The target is a gamma-butyrobetaine hydroxylase-like N-terminal domain-containing protein from Planctomycetota, possibly one domain of a longer chain. The binder is a nanobody, numbered sequentially rather than by an antibody scheme. All structures and binding effects here are predicted, and none has been measured.

Target sequence: MSASPIDIRALRDESRFEFVWPGGETTTLPFRFLRGRCPCANCVSENTGERLVGPEDVPADIAPVSLDTAGNYALKIGWSDNHDTGLFTWTYLKQLAHEHSQNQ

Starting nanobody: QVQLVESGGGLVQAGGSLRLSCAASGAISSIQLMTWFRQAPGKEREFVAAVAWFFDLTTYLPSVKGRFTISRDNAKNTVYLQMSSLKPEDTAVYYCGGTETLLGPRIEKYKYWGQGTQVTVSS

Backbone model:
């Protein structure tokens, strides 16, 4: 179980989050990439594991409109496309940040 | 080097409305969130609502969602808290805070504070 980040920032004019993790590691995630990796049942088939809604389906100007923590383990993000059903665990956010950096 | 000044508090009957203002000055470019906290006598200061400076992101304490609205006017460097349907349990000193993180409820992350403004809701 990954610990919560020390800080979350939004980079002005870049449409991405910056996460600062315990130990000092810093990662970034573009809004569109993150929204396109939403783990909820509307975005990923529970039957097959197939991604139903991915980055290509997300508006280019997607932005967060709310952030809430779920206990000490996850971030709930409401999006400008009215999607708010995904919980992003800290472990998943860190995994996504590494995957994003590998695909640069 | 950020100065925050609250205003707009007062005495109001239950069911009434108030609008709080927080004027910011100084080196505000590093601020991610402007936030209202409140503190009732004998209680810890609690998060009420936050708004981001640079995009339309807000977060609310669940018990005030639908009754309170946070907003900003970037031309005036001012944040507002419109409070409606006020209840006696909303009685508190309301503080404006500024932080460099989007983790709004984490009070220890707040570098800048106003002096507070008293809100008293009578029945």
């Amino acid at each position: 179980m990954s610990a919560s980040p020390i800080d979350i920032r939004a980079l002005r004019d870049e449409s991405r989050f910056e996460f600062v993790w315990p130990g000092g590691e810093t990662t970034t995630l573009p809004f569109r990439f993150l929204r396109g990796r939403c783990p909820c049942a509307n975005c990923v088939s529970e039957n097959t594991g197939e991604r139903l809604v991915g980055p290509e389906d997300v508006p280019a100007d997607i932005a967060p409109v709310s952030l809430d923590t779920a206990g000490n383990y996850a971030l709930k993000i409401g999006w400008s496309d009215n999607h708010d059903t995904g919980l992003f665990t800290w472990t998943y956010l860190k995994q996504l940040a590494h995957e994003h950096s590998q695909n640069q | 080097q950020v100065q925050l000044v609250e205003s707009g508090g007062g005495l109001v009957q239950a069911g009434g409305s108030l609008r709080l203002s927080c004027a910011a000055s100084g080196a505000i470019s590093s601020i991610q969130l402007m936030t209202w906290f409140r503190q009732a006598p004998g209680k810890e200061r609690e998060f009420v609502a936050a708004v981001a400076w640079f995009f339309d992101l807000t977060t609310y304490l669940p018990s005030v969602k639908g009754r309170f609205t946070i907003s900003r006017d970037n031309a005036k460097n001012t944040v507002y808290l419109q409070m409606s349907s006020l209840k006696p349990e909303d009685t508190a000193v309301y503080y404006c805070g500024g932080t460099e993180t989007l983790l709004g409820p984490r009070i220890e992350k707040y570098k800048y504070w106003g002096q507070g403004t008293q809100v008293t809701v009578s029945s």

The starting design sits against two target strands. CDR3 follows the one from Ile6 to Leu11, where the nanobody's Leu102 pairs backbone to backbone with target Ile8, and its Thr101 and Lys109 engage target Asp7. CDR2 covers the target's Pro64 to Leu67 and reaches its Arg12. From CDR1, Gln32 touches target Arg9 and Ala10. Each candidate is compared with the parent, the best design up to that point.

## Candidate 1

The substitutions are threonine 58 to asparagine, leucine 103 to glutamate and lysine 109 to leucine. The predicted effect is strongly negative, and no reliable pose emerges. In the parent, Thr58 pairs with the backbone of target Val65, Leu103 packs against target Asp7 and Ile8, and Lys109 forms a salt bridge with that aspartate. Removing a positive charge and adding a negative one beside Asp7 is plausibly unfavorable.

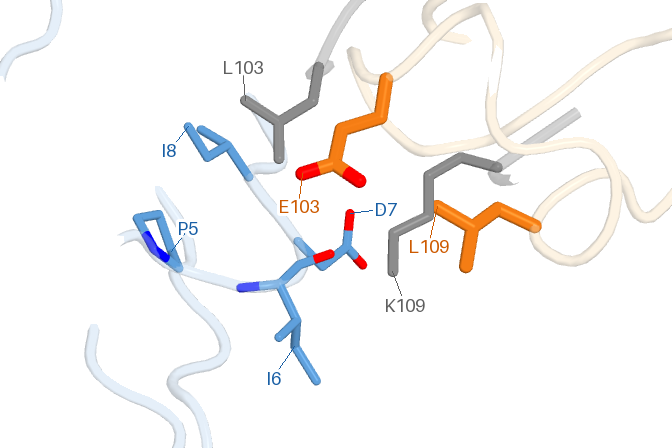
Leucine 103 to glutamate and lysine 109 to leucine near target Asp7 and Ile8, with old side chains gray, new ones orange and target residues blue. These views use one predicted model apiece and draw its polar contacts as dashes; only those that persist from model to model count as bonds in the text.

## Candidate 2

Leucine 102 to alanine comes with leucine 103 to lysine. This candidate ranks far lower and cannot be placed with confidence. The parent's Leu102 packs against the target's Ile8, Arg9, Ala10, Phe17 and Leu67, a mostly hydrophobic patch that alanine is probably too small to cover. Lysine also brings a charge where Leu103 lay against target Ile8.

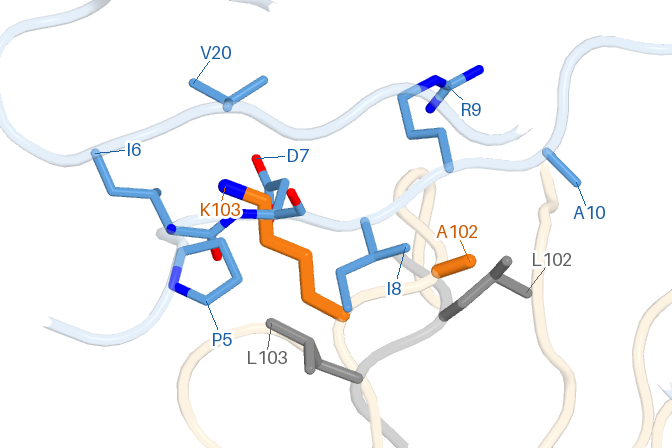
Leucine 102 to alanine and leucine 103 to lysine, overlaid on the parent's pose near target Ile8 and Ala10.

## Candidate 3

Combining leucine 57 to tyrosine with lysine 109 to arginine is predicted to diminish binding sharply. The parent's Leu57 lies across target Pro64 to Leu67, where a long, rigid ring may fit poorly. Arginine keeps the charge facing target Asp7 but changes its shape. With the new pose uncertain, either could be responsible.

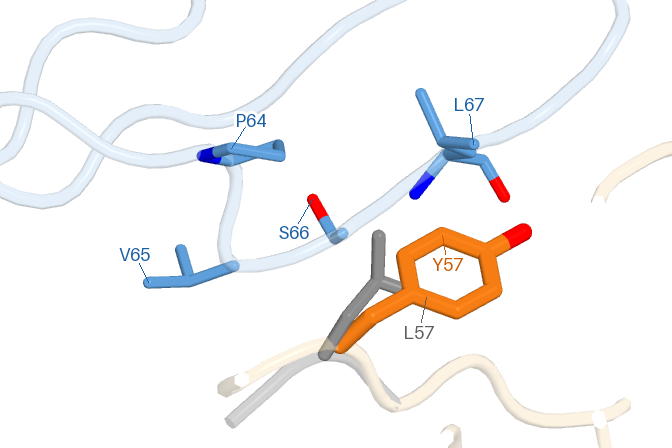
Leucine 57 to tyrosine, overlaid on the parent's pose beside target Pro64 to Leu67.

## Candidate 4

Here glycine 104 to tryptophan joins lysine 109 to arginine. The predicted effect is again very negative, with no dependable pose. The nanobody's Gly104 has no steady target contact, but its flexibility may help CDR3 bend. Arginine could also disturb the hydrogen bond from Lys109 to the backbone of target Ile6.

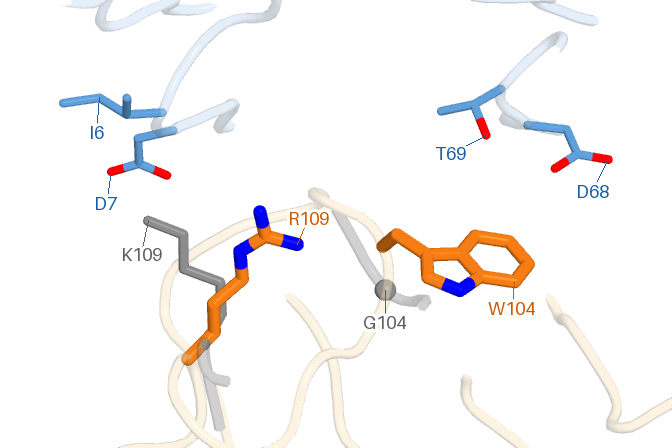
Glycine 104 to tryptophan and lysine 109 to arginine, with target Ile6, Asp7, Asp68 and Thr69.

## Candidate 5

This candidate carries glutamine 32 to phenylalanine, aspartate 56 to leucine and threonine 58 to isoleucine. It ranks much lower, and its placement is unresolved. Phenylalanine's side chain cannot replace the hydrogen bond from Gln32 to the backbone of target Ala10, which is one possible cause. The parent's Asp56 only grazes the target and its Thr58 binds through backbone, so their share is unclear.

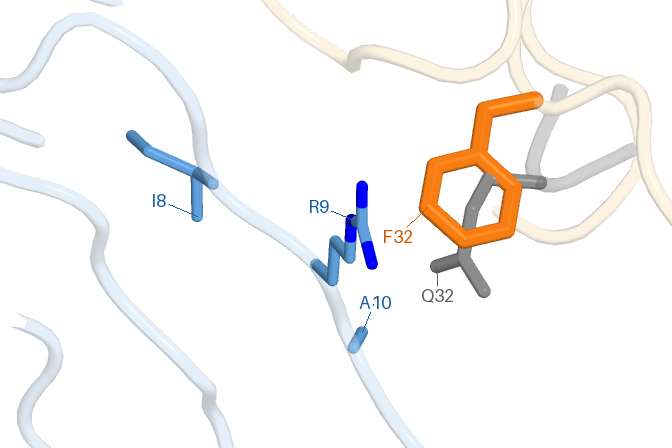
Glutamine 32 to phenylalanine beside target Ile8, Arg9 and Ala10.

## Candidate 6

Threonine 58 to proline, threonine 59 to aspartate and leucine 103 to aspartate are tried together. They are predicted to diminish binding greatly and yield no trustworthy pose. Proline lacks an amide hydrogen and may disrupt pairing with target Val65. The nanobody's Thr59 had hydrogen-bonded to the backbone of target Leu67, and Asp103 would put like charges together at target Asp7.

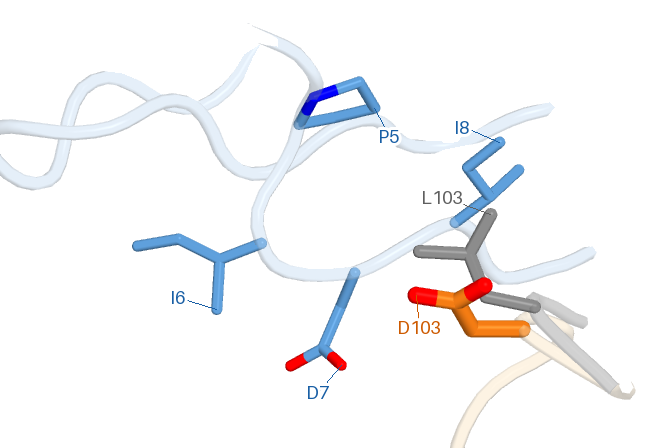
Leucine 103 to aspartate, overlaid on the parent's pose near target Asp7 and Ile8.

## Candidate 7

Phenylalanine 54 to tryptophan is paired with threonine 101 to serine. The predicted effect is positive, and this becomes the parent. Trp54 packs against target Arg12 as phenylalanine did, and its broader ring may suit the arginine better. Ser101 keeps the hydrogen bond to target Asp7 but loses the packing there and the bond to the Ile8 backbone. The nanobody's Lys109 also loses its salt bridge, so the contacts do not readily explain the gain.

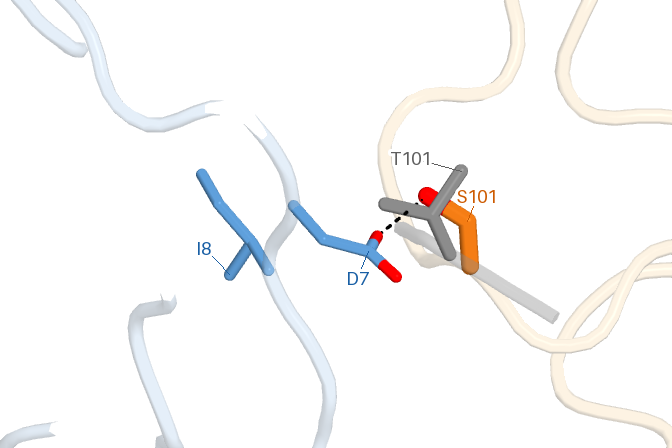
Threonine 101 to serine beside target Asp7 and Ile8.

## Candidate 8

With tryptophan 54 to phenylalanine and arginine 106 to serine, the design ranks far lower and has no convincing pose. The smaller ring offers target Arg12 less surface, although the starting design tolerated it. The parent's Arg106 only brushes target Ser4, Pro5 and Ile6, so the size of the drop is hard to explain from contacts.

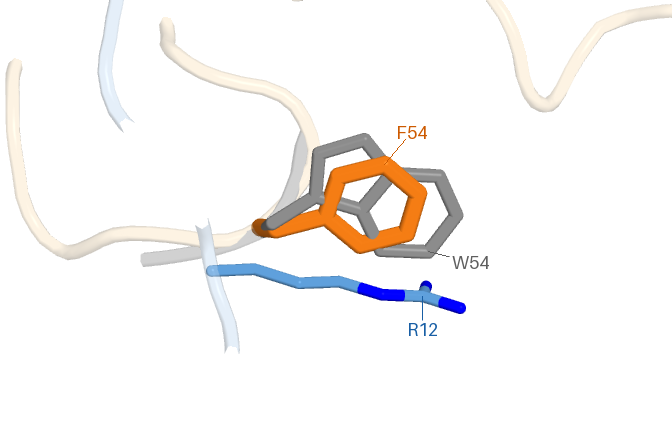
Tryptophan 54 to phenylalanine, overlaid on the parent's pose at target Arg12.

## Candidate 9

Next come tryptophan 54 to tyrosine and leucine 57 to glycine. The predicted effect is heavily negative, leaving the pose in doubt. Tyrosine shrinks the ring facing target Arg12, while glycine removes the side chain that packed against target Pro64, Val65 and Ser66. Together they probably strip CDR2 of much of its contact surface.

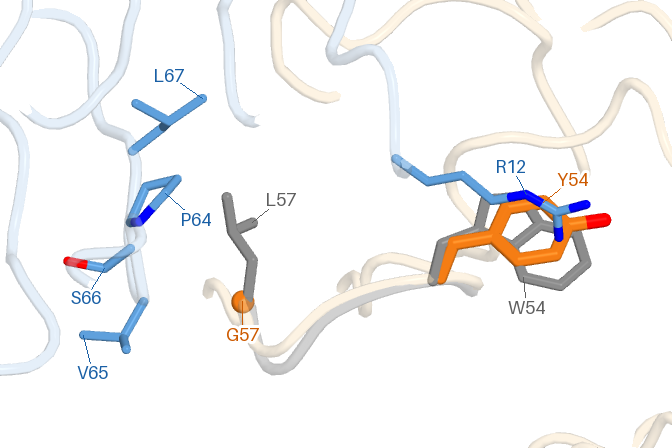
Tryptophan 54 to tyrosine and leucine 57 to glycine, overlaid on the parent's pose near target Arg12 and Pro64 to Leu67.

## Candidate 10

The substitutions are serine 29 to aspartate, phenylalanine 55 to proline and leucine 57 to glycine. They are predicted to diminish binding severely, and no clear pose forms. The parent's Ser29 makes no lasting target contact, but its Phe55 rests on target Ala10 and its Leu57 on target Pro64 to Ser66. Giving up both large hydrophobic side chains may be too costly.

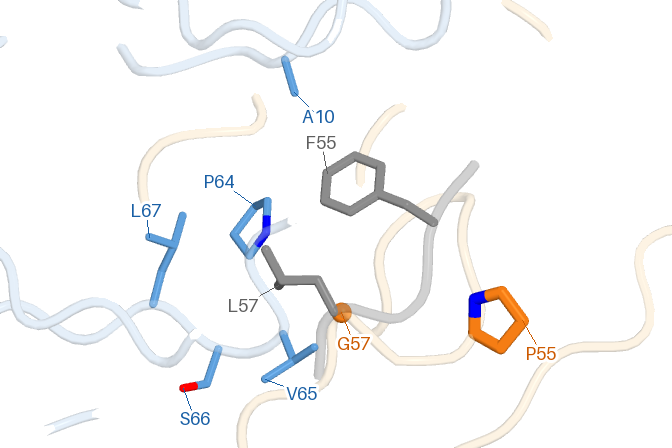
Phenylalanine 55 to proline and leucine 57 to glycine, overlaid on the parent's pose near target Ala10 and Pro64 to Leu67.

## Candidate 11

Phenylalanine 55 to proline now comes with aspartate 56 to glutamate and leucine 103 to isoleucine. This candidate ranks higher and takes over as parent.

The pose shifts. Pro55 packs against target Pro64, Val65 and Leu67, where phenylalanine had touched Ala10. Glu56, replacing a residue at the fringe, pairs with the backbone of target Val65 and Leu67 and packs on Ser66. The nanobody's Trp54 spreads onto target Ala10, Phe31 and Pro64, while its Leu57 leaves Pro64 to Ser66 and rests on Leu67. In CDR3, Ile103 adds target Ile6 to the Asp7 and Ile8 contacts.

Proline may shape CDR2 for this strand pairing, though no substitution can be credited alone. Its presence in candidate 10 too suggests that its value depends on its neighbors.

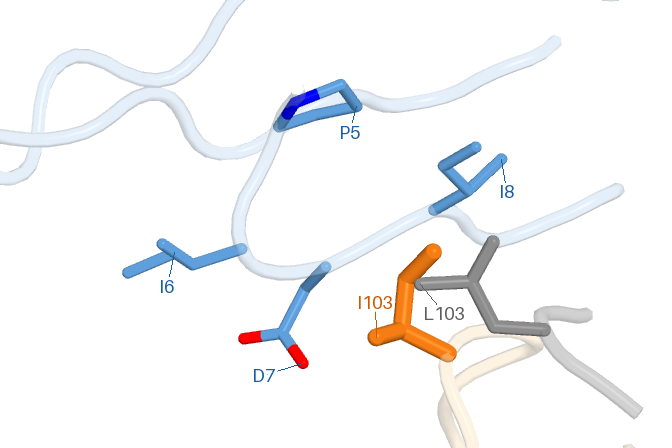
Leucine 103 to isoleucine beside target Ile6, Asp7 and Ile8.

## Candidate 12

For tryptophan 54 to tyrosine, glutamate 56 to threonine and isoleucine 103 to lysine, the predicted effect is strongly negative. No pose is credible. Tyrosine may not span target Ala10, Arg12, Phe31 and Pro64 as tryptophan does. Threonine branches beside the backbone that pairs with target Val65 and Leu67, and lysine puts a charge near the target's hydrophobic Ile6 and Ile8.

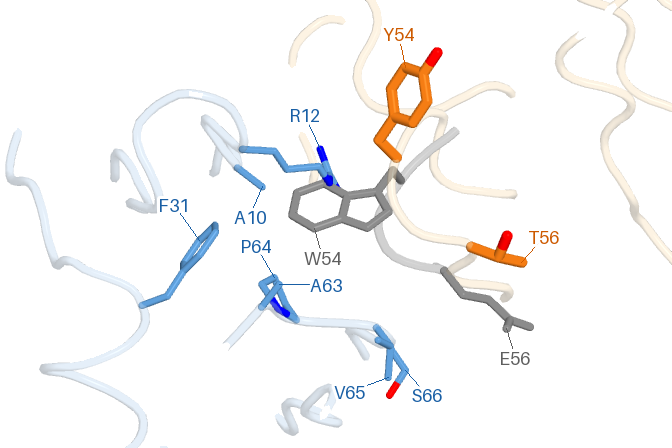
Tryptophan 54 to tyrosine and glutamate 56 to threonine, with target Arg12, Phe31 and Pro64 to Ser66.

## Candidate 13

Leucine 57 to histidine accompanies serine 101 to aspartate. The pair ranks far lower, without a settled pose. In this parent, Ser101 packs on target Asp7 and hydrogen-bonds to it and to the Ile8 backbone. Aspartate would trade that hydroxyl for a charge likely to repel Asp7. Histidine is also a more polar partner for target Leu67 than leucine.

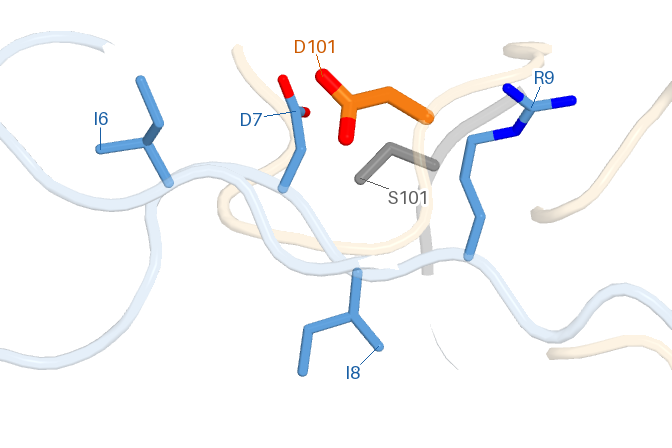
Serine 101 to aspartate, overlaid on the parent's pose beside target Asp7 and Ile8.

## Candidate 14

Serine 101 to threonine and proline 105 to lysine are predicted to boost binding, and both are carried forward. Thr101 makes the same contacts with target Asp7 and Ile8 as serine, and neither residue at 105 steadily touches the target. Elsewhere, the nanobody's Lys109 regains its hydrogen bond to the backbone of target Ile6, and its Leu102 loses contact with target Arg9. A subtle change in CDR3 shape may be responsible, but the contacts leave this open.

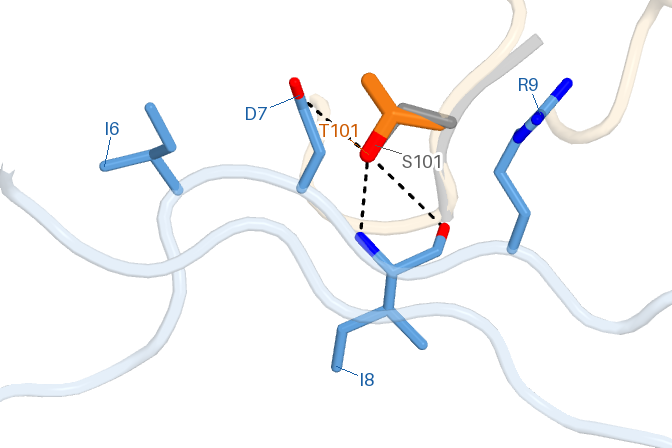
Serine 101 to threonine beside target Ile6 to Arg9.

## Candidate 15

Glutamate 56 to isoleucine is combined with leucine 102 to phenylalanine. The candidate ranks much lower. Ile56 keeps the backbone pairing with target Val65 and Leu67 and the packing on Ser66. Phe102 keeps its hold on target Ile8 and also reaches Leu67. The nanobody's Pro55 gains target Ser66, while its Gln32 loses Arg9. These small differences do not account for the drop, and they show that added contacts need not improve a prediction.

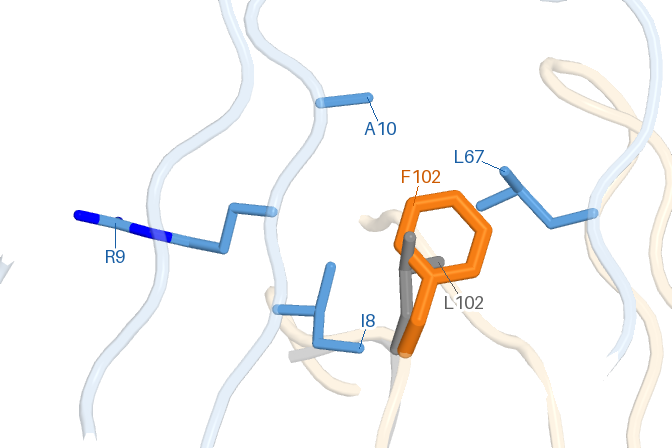
Leucine 102 to phenylalanine among target Ile8, Arg9, Ala10 and Leu67.

## Candidate 16

Tryptophan 54 to phenylalanine and proline 55 to isoleucine are predicted to diminish binding substantially. Phe54 touches only target Arg12, giving up Ala10, Phe31 and Pro64. Ile55 keeps target Pro64 and Leu67 but exchanges Val65 for Ser66. The lost ring coverage is a likely cause, and releasing proline's constraint on the loop may add to it.

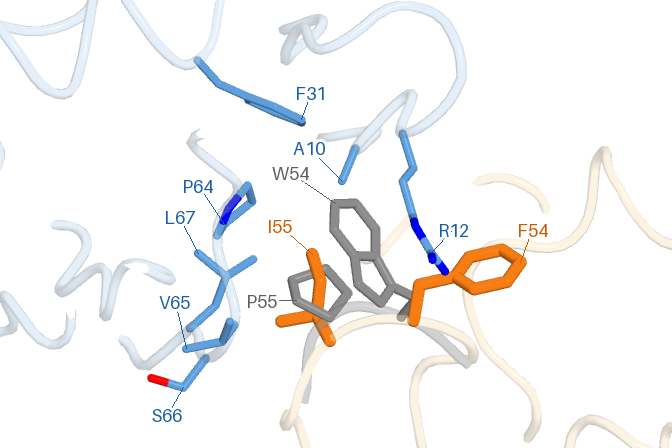
Tryptophan 54 to phenylalanine and proline 55 to isoleucine, with target Ala10, Arg12, Phe31 and Pro64 to Leu67.

## Candidate 17

This candidate has tryptophan 54 to asparagine, proline 55 to phenylalanine and leucine 102 to phenylalanine. Its predicted effect is very negative, and its position on the target is uncertain. Small, polar asparagine is unlikely to cover the patch around target Phe31. The two new rings may crowd the places where Pro55 met target Val65 and Leu102 met target Ile8.

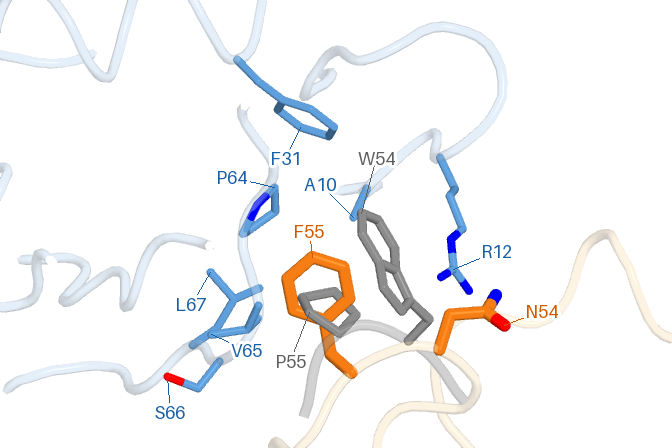
Tryptophan 54 to asparagine and proline 55 to phenylalanine, overlaid on the parent's pose near target Arg12, Phe31 and Pro64 to Leu67.

## Candidate 18

Leucine 57 to proline, leucine 102 to methionine and isoleucine 103 to tryptophan rank far lower together, with no reliable pose. Proline could distort CDR2 where Leu57 meets target Leu67. Methionine and tryptophan remain hydrophobic but replace compact, branched side chains along target Ile6 to Ile8, which suggests that shape matters there too.

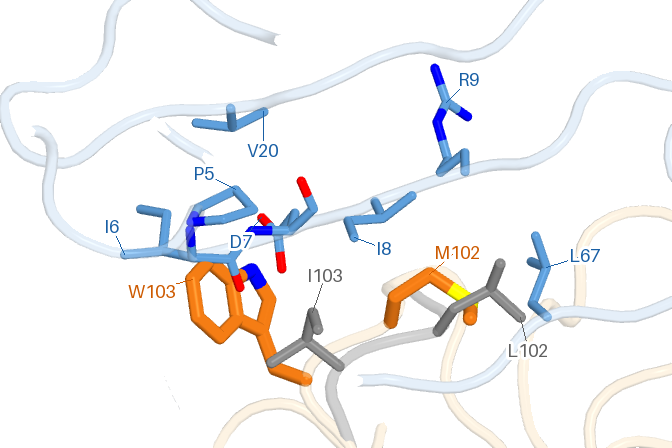
Leucine 102 to methionine and isoleucine 103 to tryptophan, overlaid on the parent's pose near target Ile6 to Arg9.

## The resulting design

Candidate 14 is the best overall, ranking far above the start with a confidently predicted interface. It differs from the start by Trp54, Pro55, Glu56, Ile103 and Lys105, position 101 having returned to threonine.

Final nanobody: QVQLVESGGGLVQAGGSLRLSCAASGAISSIQLMTWFRQAPGKEREFVAAVAWWPELTTYLPSVKGRFTISRDNAKNTVYLQMSSLKPEDTAVYYCGGTETLIGKRIEKYKYWGQGTQVTVSS

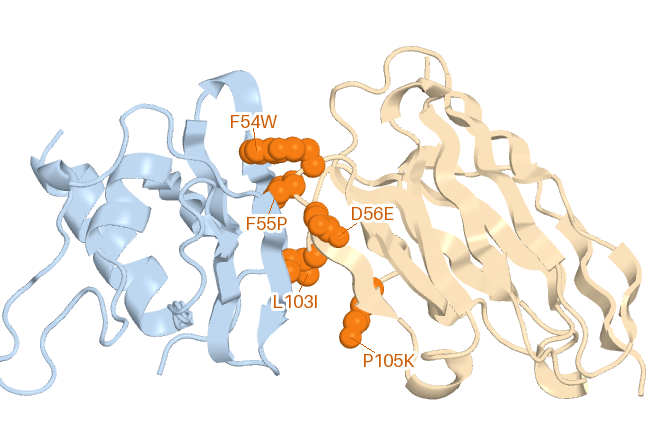
The final complex, with the target pale blue, the nanobody pale orange and side chains that differ from the start as orange spheres.

## What the target wants

The predictions favor a binder that pairs its backbone with both target strands, through position 56 at Val65 and Leu67 and position 102 at Ile8. In CDR2 they favor a broad tryptophan at 54 over target Ala10, Arg12, Phe31 and Pro64, followed by proline, glutamate and a leucine resting on target Leu67. In CDR3 they favor branched aliphatic side chains at 102 and 103, with a small hydroxyl residue at 101 and lysine at 109 for target Asp7. Glutamine at 32 supplies a hydrogen bond to the backbone of target Ala10.

They disfavor acidic residues facing target Asp7, charge or great bulk at 103, smaller residues at 54, and replacing the nanobody's Leu57, Leu102 or Lys109. Every candidate changes several positions at once, so these preferences are inferences from combinations.